The starting design was a 65-residue minibinder with three helices, set against a PD-(D/E)XK nuclease domain-containing protein.

Target sequence: MSSGSRANLSGKTAEHILACILKHHGFVVKPQYIAGRSIYDCELKIDLFVEGIPAFPKGLAVESKWQDVKGSVDEKLPYLVTNIKSIYPFPAVIVIHGGGTRPGAIRWLKSQVDQDKLIAVLSLEEFVSWVTRKLTLAA

Starting design: EFSLEEFLKALARNDPNVVDLLESILEEFEEIKDENDDDEYEEFKKILREILRIYKRRKRKRRRR

Here is the predicted structure of the unmutated complex.
Amino acid sequence: MSSGSRANLSGKTAEHILACILKHHGFVVKPQYIAGRSIYDCELKIDLFVEGIPAFPKGLAVESKWQDVKGSVDEKLPYLVTNIKSIYPFPAVIVIHGGGTRPGAIRWLKSQVDQDKLIAVLSLEEFVSWVTRKLTLAA
Amino acid sequence: EFSLEEFLKALARNDPNVVDLLESILEEFEEIKDENDDDEYEEFKKILREILRIYKRRKRKRRRR
């Protein structure tokens, strides 16, 4: 049976890919990590919490935002960034791709990058390179 | 506009270390048990196997040492 071969991924598949990339480099990856309460006093669940990185002794949060269509991810980005900057006790990166996120939302998200809390906003391709260069002491 | 297949092909092109990464990804996905017959995972694995089949032959020719 031929399945239309529309090679787009769900968010769960994208998250698994990120976890595999991190594990490949020897890091400990804890998916769906519960890190306390959000600014709305709801359970704060981090997509991937990463340990074993010499440069990040408190650990690193990796948030995967994959969107093929619709702008529903766009609406959630300010909430995510606010939690990262206000609540997370460790730095975070956001990996966003899939083509469904508006360019203005991407520009805004990148404008939120700092050197303390939200330290990078990356495509999947950029994440692969970033992990090698930033997390493994190669640079 | 983003295509995961084209992204994976670009990563695998002429870089033996990326081929090793792609092999690791496939191995992790092969161990996933999905009682719901997740067609997305199977399609992803199918694409990845094809990419690896092509680039593993090139890796063996270039990187015998």

The binder's first helix laid Phe7 and Leu11 against the target helix bearing Leu124, Glu125 and Val128. Its second helix covered the target's helical face from Thr13 to His24 with Leu21, Ser24, Ile25 and Phe29, while Glu28 formed a salt bridge with target Lys23. From the third helix, Phe44 met target Ile17, Glu40 hydrogen-bonded to target Ser10 and Thr13, and Tyr41 to target His16. All structures and binding effects here were computed rather than measured, and may be mistaken.

The first variant, with alanine in place of Phe7, ranked higher than the starting design. The phenyl ring had rested on target Leu124 and Glu125, whereas the small methyl group only grazed target His97. The binder shifted, bringing its Leu4 to target His97 and its Leu21 to target Val128, while its Phe2 left target Trp66. The bulky ring may have prevented a more favorable seating. This variant became the parent sequence, the best design so far and the basis for further swaps.

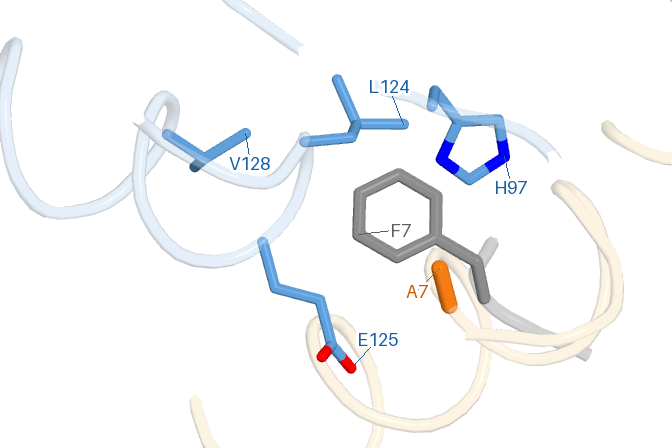
Alanine in place of Phe7 is shown near target His97, Leu124, Glu125 and Val128, with the old side chain gray, the new one orange and target residues blue. Here and below, any dashes link polar atoms that lie close in one sampled model; the discussion ignores those that don't recur across predictions.

Glutamine in place of Leu21, together with tyrosine in place of Phe44, gave a far poorer predicted binder. Leu21 had nestled among target Ile21, His24 and Val128, and Phe44 against target Leu9 and Ile17. The variant could not be placed reliably on the target. Both swaps put polar groups into largely hydrophobic contacts, where shedding water is costly, so either could have been responsible.

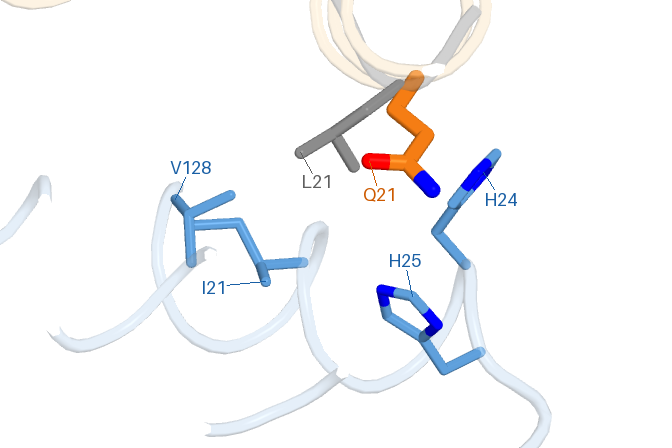
Glutamine in place of Leu21, overlaid on the parent's pose beside target Ile21, His24, His25 and Val128.

With glutamate in place of the binder's Ala7 and methionine in place of Phe29, the modelled interface deteriorated sharply. The alanine had sat at the edge of target His97, while Phe29 had covered target His16, Ile17 and Cys20. No dependable binding arrangement emerged. The added charge, the exchange of a flat ring for a flexible chain, or both may have spoiled the fit.

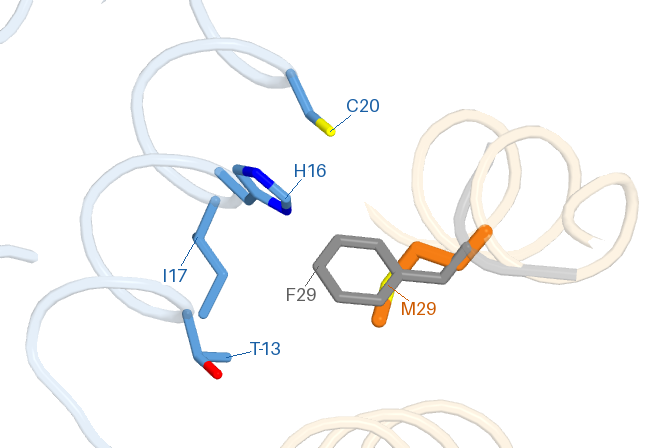
Methionine in place of Phe29, with target Thr13, His16, Ile17 and Cys20.

Serine in place of Glu1 and methionine in place of Phe2 produced a variant that ranked higher. Neither old residue had held a steady contact in the parent sequence. Now Ser1 brushed target Gly98 and Gly99, and Met2 brushed target His97 and Glu125, although binder Leu4 lost its contact with that histidine. Such faint contacts did not clearly explain the gain. Both swaps were carried forward.

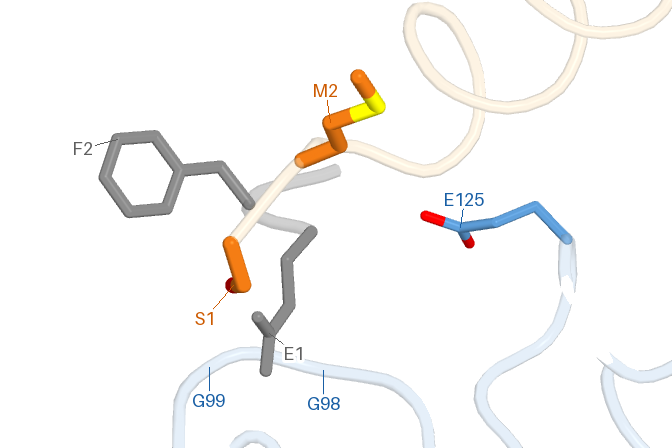
Serine in place of Glu1 and methionine in place of Phe2, near target Gly98, Gly99 and Glu125.

A variant carrying tyrosine in place of both Leu4 and Phe29 ranked far lower. Leu4 had leaned on target Leu9 and Trp66, and Phe29 on target His16, Ile17 and Cys20, but the new complex was too uncertain to interpret. Tyrosine adds a hydroxyl that needs water or a hydrogen-bond partner, and one or both sites may have offered neither.

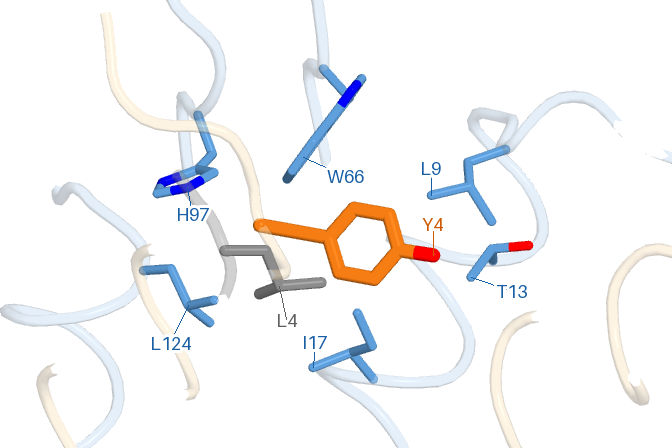
Tyrosine in place of Leu4, among target Leu9, Thr13, Ile17, Trp66, His97 and Leu124.

Combining valine in place of Leu11 with glutamine in place of Phe44 made a much poorer predicted binder. Leu11 had reached target Glu125 and Val128, and Phe44 had covered target Leu9 and Ile17. The variant found no convincing position on the target. One swap shortened a hydrophobic side chain and the other replaced a ring with a polar amide, so both patches could have suffered.

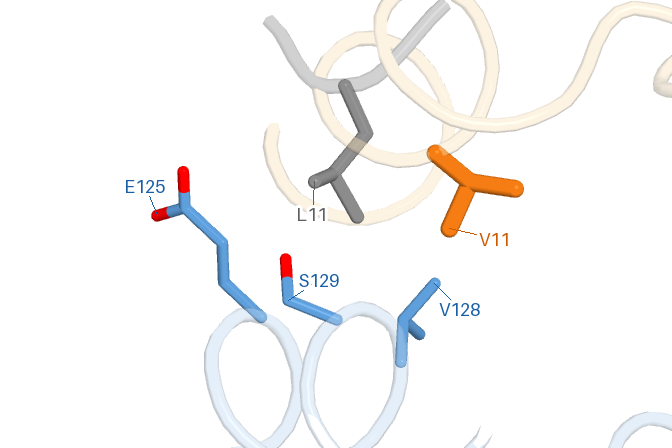
Valine in place of Leu11, facing target Glu125, Val128 and Ser129.

On its own, valine in place of Leu11 ranked lower than the parent sequence. The shorter side chain kept its contact with target Glu125 but no longer reached Val128. Binder Leu21 also lost target Val128, and binder Tyr41 stopped resting against target His16, suggesting that leucine's reach mattered in this seating. The milder decline implied that glutamine at position 44 had contributed to the preceding variant's large fall.

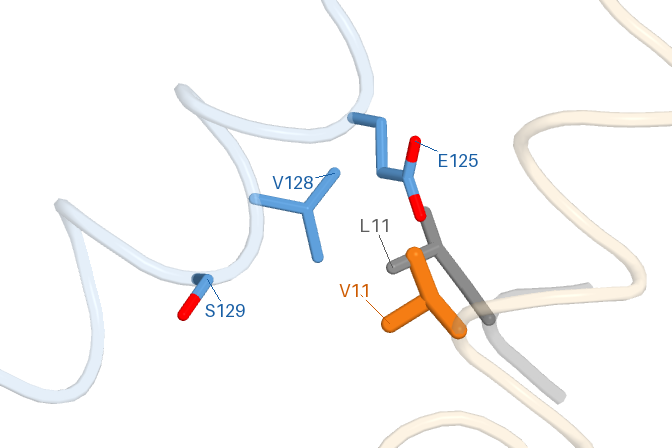
Valine in place of Leu11, beside target Glu125, Val128 and Ser129.

Alanine in place of Asp15, phenylalanine in place of Ser24 and glutamate in place of Asn36 came together, and the modelled interface improved. Ser24 had hydrogen-bonded to target His24. The phenyl ring gave up that bond but spread across target Cys20, Lys23 and His24, whose sulfur, methylene groups and ring can all suit an aromatic neighbor. In the binder's loops, where the old residues had made no lasting contact, Ala15 lightly met target Val128 and Glu36 skimmed target Lys12.

The binder also shifted, forming backbone-to-backbone hydrogen bonds from its Met2 to target Leu9 and from its Leu4 to target Ala7. Met2 settled against target His97, while binder Leu11 left target Glu125 and Val128, and binder Leu21 left that valine too. The broader aromatic contact and the backbone pairing both plausibly helped, but no single swap could be credited. All three entered the parent sequence.

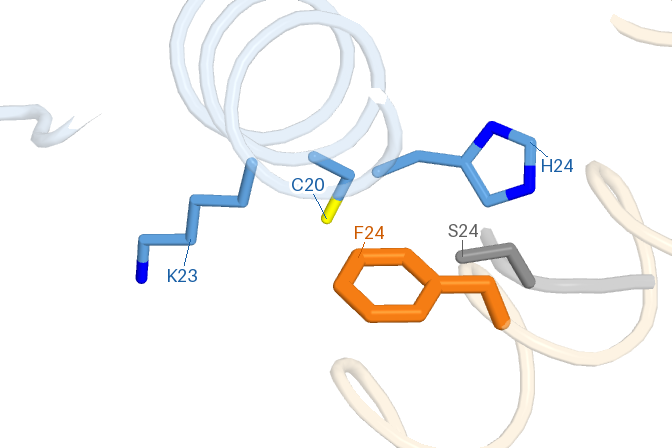
Phenylalanine in place of Ser24, with target Cys20, Lys23 and His24.

Phenylalanine in place of Leu4 and glycine in place of Asp37 left the ranking about the same. Phe4 preserved the backbone bond to target Ala7 and the contacts with Ala7 and Leu9, and extended to target Asn8. Gly37 lost the aspartate's glancing contact with target Lys12. Elsewhere, binder Asp20 gained a hydrogen bond to target His24 and binder Phe44 met target Thr13. The added contacts brought no net benefit, and neither swap was kept.

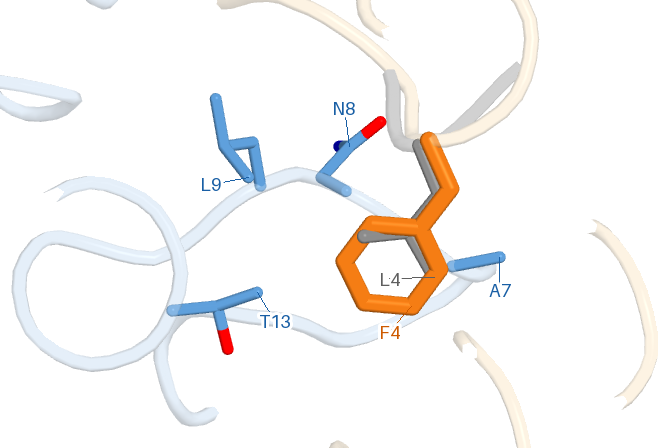
Phenylalanine in place of Leu4, beside target Ala7, Asn8, Leu9 and Thr13.

With arginine in place of Ile25 and leucine in place of Phe44, the design ranked far lower. Ile25 had made light contact with target Cys20, and Phe44 had lain against target Ile17. The variant's placement was too doubtful to reveal new contacts. A long, charged arginine may have disrupted the second helix's hydrophobic face, or leucine may have failed to fill the ring's space.

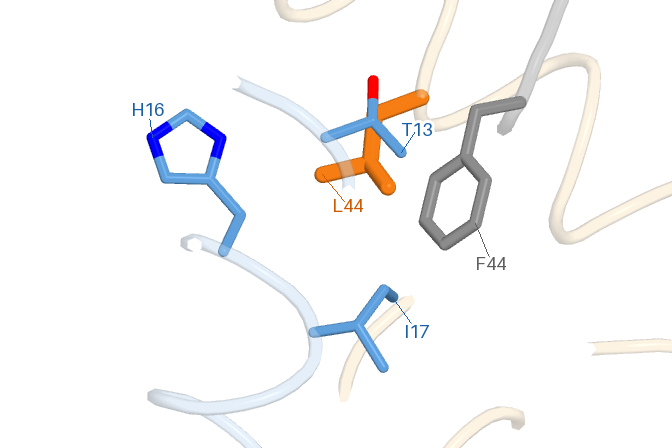
Leucine in place of Phe44, near target Thr13, His16 and Ile17.

Lysine in place of Ser3 yielded a poorer predicted binder. The serine had loosely bordered the target loop from Arg6 to Leu9, and the lysine gained a hydrogen bond to target Asn8, so the contacts did not explain the loss. Possibly a long, positive side chain was unwelcome near target Arg6.

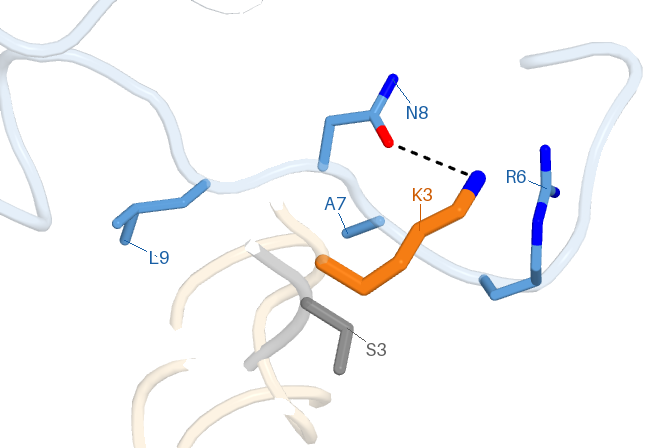
Lysine in place of Ser3, alongside target Arg6, Ala7, Asn8 and Leu9.

When valine in place of Leu11 was paired with alanine in place of Asp20, the modelled interface improved. Leu11 had by now been lying against target Ile17 and Leu124, and valine instead met target Leu124 and Val128. Ala20, like the aspartate, only skirted target His24. Binder Ile25 closed onto target Cys20, and binder Tyr41 regained its packing and hydrogen bond with target His16. Valine had ranked lower in an earlier parent, so the shifted seating may have suited it better, or the gain may have come from the uncharged, helix-favoring alanine. Both swaps joined the parent sequence.

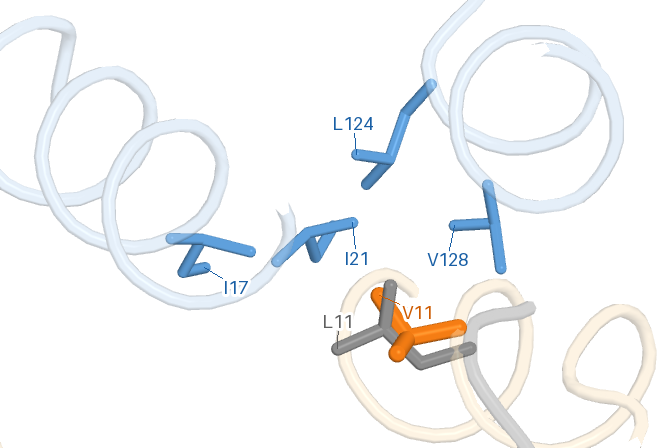
Valine in place of Leu11, among target Ile17, Ile21, Leu124 and Val128.

Threonine in place of Met2, tryptophan in place of Pro16 and aspartate in place of Leu21 made a far poorer predicted binder. Met2 had paired its backbone with target Leu9 and touched target His97, Pro16 had grazed target Thr132, and Leu21 had rested on target Ile21 and His24. No trustworthy complex was obtained. A carboxylate at the hydrophobic Leu21 site was a plausible cause, though its effect could not be separated from the other swaps.

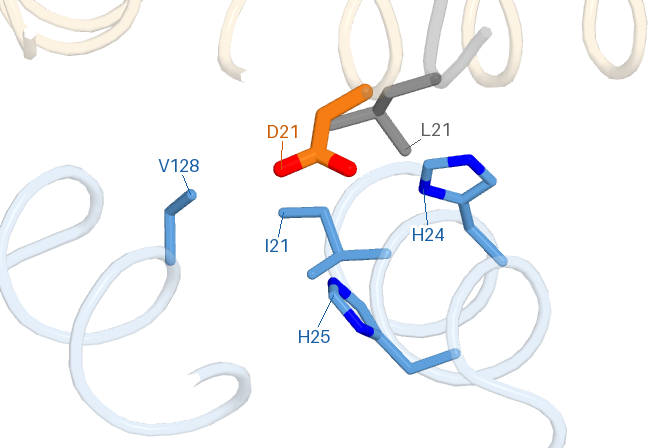
Aspartate in place of Leu21, facing target Ile21, His24, His25 and Val128.

A variant with phenylalanine in place of Leu4 and isoleucine in place of Ala10 ranked about level with the parent sequence. Phe4 kept leucine's contacts and added target Asn8 and Thr13, while Ile10 added target Leu124 to alanine's contact with Glu125. Binder Met2 gained target Trp66, but binder Val11 traded target Leu124 and Val128 for Ile21. The larger side chains seemed to redistribute the packing without improving it, and were not retained.

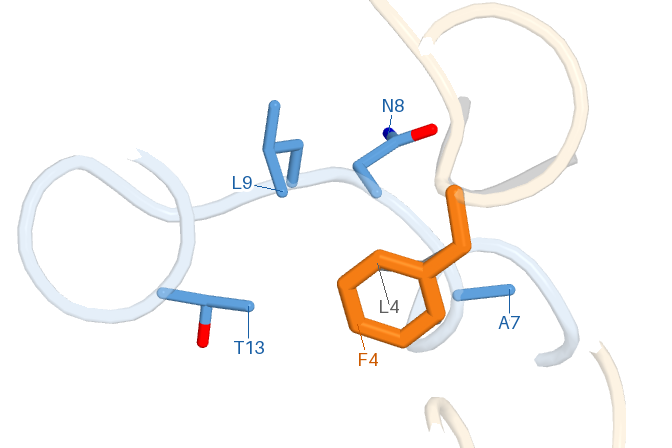
Phenylalanine in place of Leu4, with target Ala7, Asn8, Leu9 and Thr13.

Phenylalanine in place of Leu4 and glycine in place of Asp37, repeated in the newer parent sequence, again made little difference to the ranking. The ring added target Asn8 while preserving the backbone bond to target Ala7, and position 37 had no steady contact before or after. A salt bridge appeared between binder Arg13 and target Glu125, but such pairs often add little when exposed to water. The parent sequence stayed as it was.

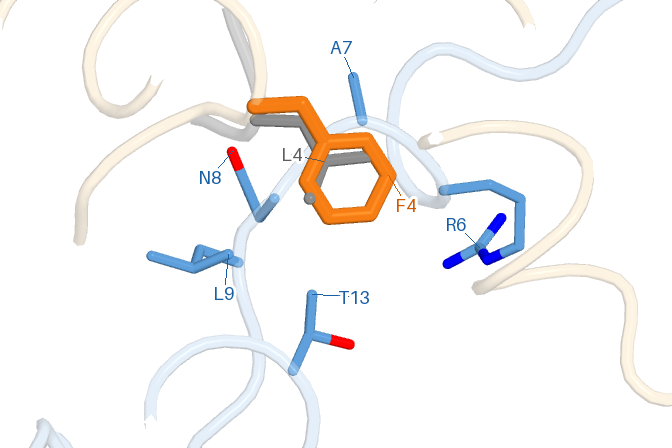
Phenylalanine in place of Leu4, near target Arg6, Ala7, Asn8, Leu9 and Thr13.

Isoleucine in place of Arg64 left predicted binding essentially unchanged. Neither side chain engaged the target from this position at the end of the third helix, which probably explained why losing the charge mattered so little. The swap was not carried forward.

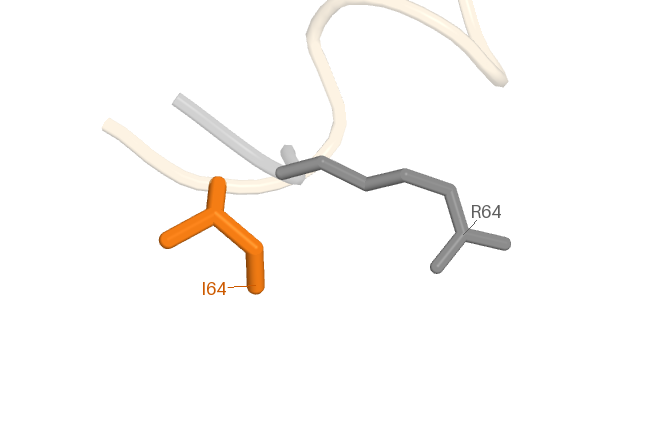
Isoleucine in place of Arg64, with no target residue close enough to be drawn.

The best design overall was the variant that introduced Val11 and Ala20, having inherited Ser1, Met2, Ala7, Ala15, Phe24 and Glu36. It ranked far higher than the starting design, and its interface was predicted with confidence.

Final design: SMSLEEALKAVARNAPNVVALLEFILEEFEEIKDEEDDDEYEEFKKILREILRIYKRRKRKRRRR

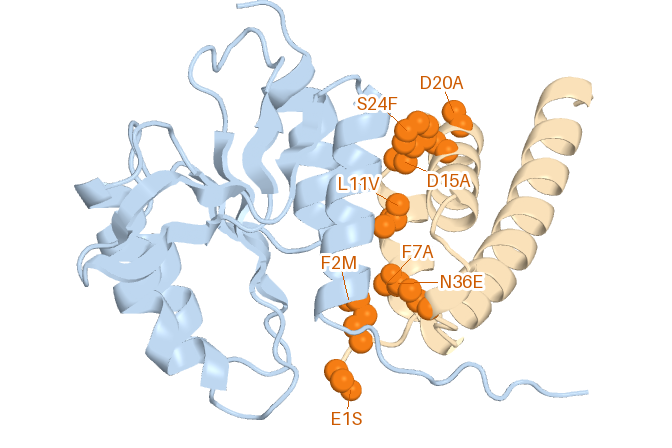
The whole final complex, with the target pale blue, the binder pale orange and side chains that differ from the start as orange spheres.

Taken together, the predictions favored a binder that covered the target helix from Thr13 to His24 with hydrophobic side chains: aliphatic ones at binder positions 21 and 25, and phenylalanines at 24, 29 and 44. Polar contacts bordered this patch, with binder Glu28 paired to target Lys23, and hydrogen bonds from Glu40 to target Ser10 and Thr13, Tyr41 to target His16, and Glu43 to target Ser5. At the binder's N terminus, Ser1 hydrogen-bonded to target Asn8, and the backbones of Met2 and Leu4 paired with target Leu9 and Ala7. Leucine and phenylalanine served about equally at position 4. The first helix fared best with a small alanine at position 7, while Ala10, Val11 and Asn14 met the target's Leu124, Glu125 and Val128 patch, although valine's merit depended on the surrounding sequence.

The predictions argued against phenylalanine at binder position 7 and lysine at position 3. Every variant that altered binder Leu21, Ile25, Phe29 or Phe44 ranked far lower, always alongside another swap, so the cautious reading was to preserve those residues and especially to keep polar or charged groups out of their sites.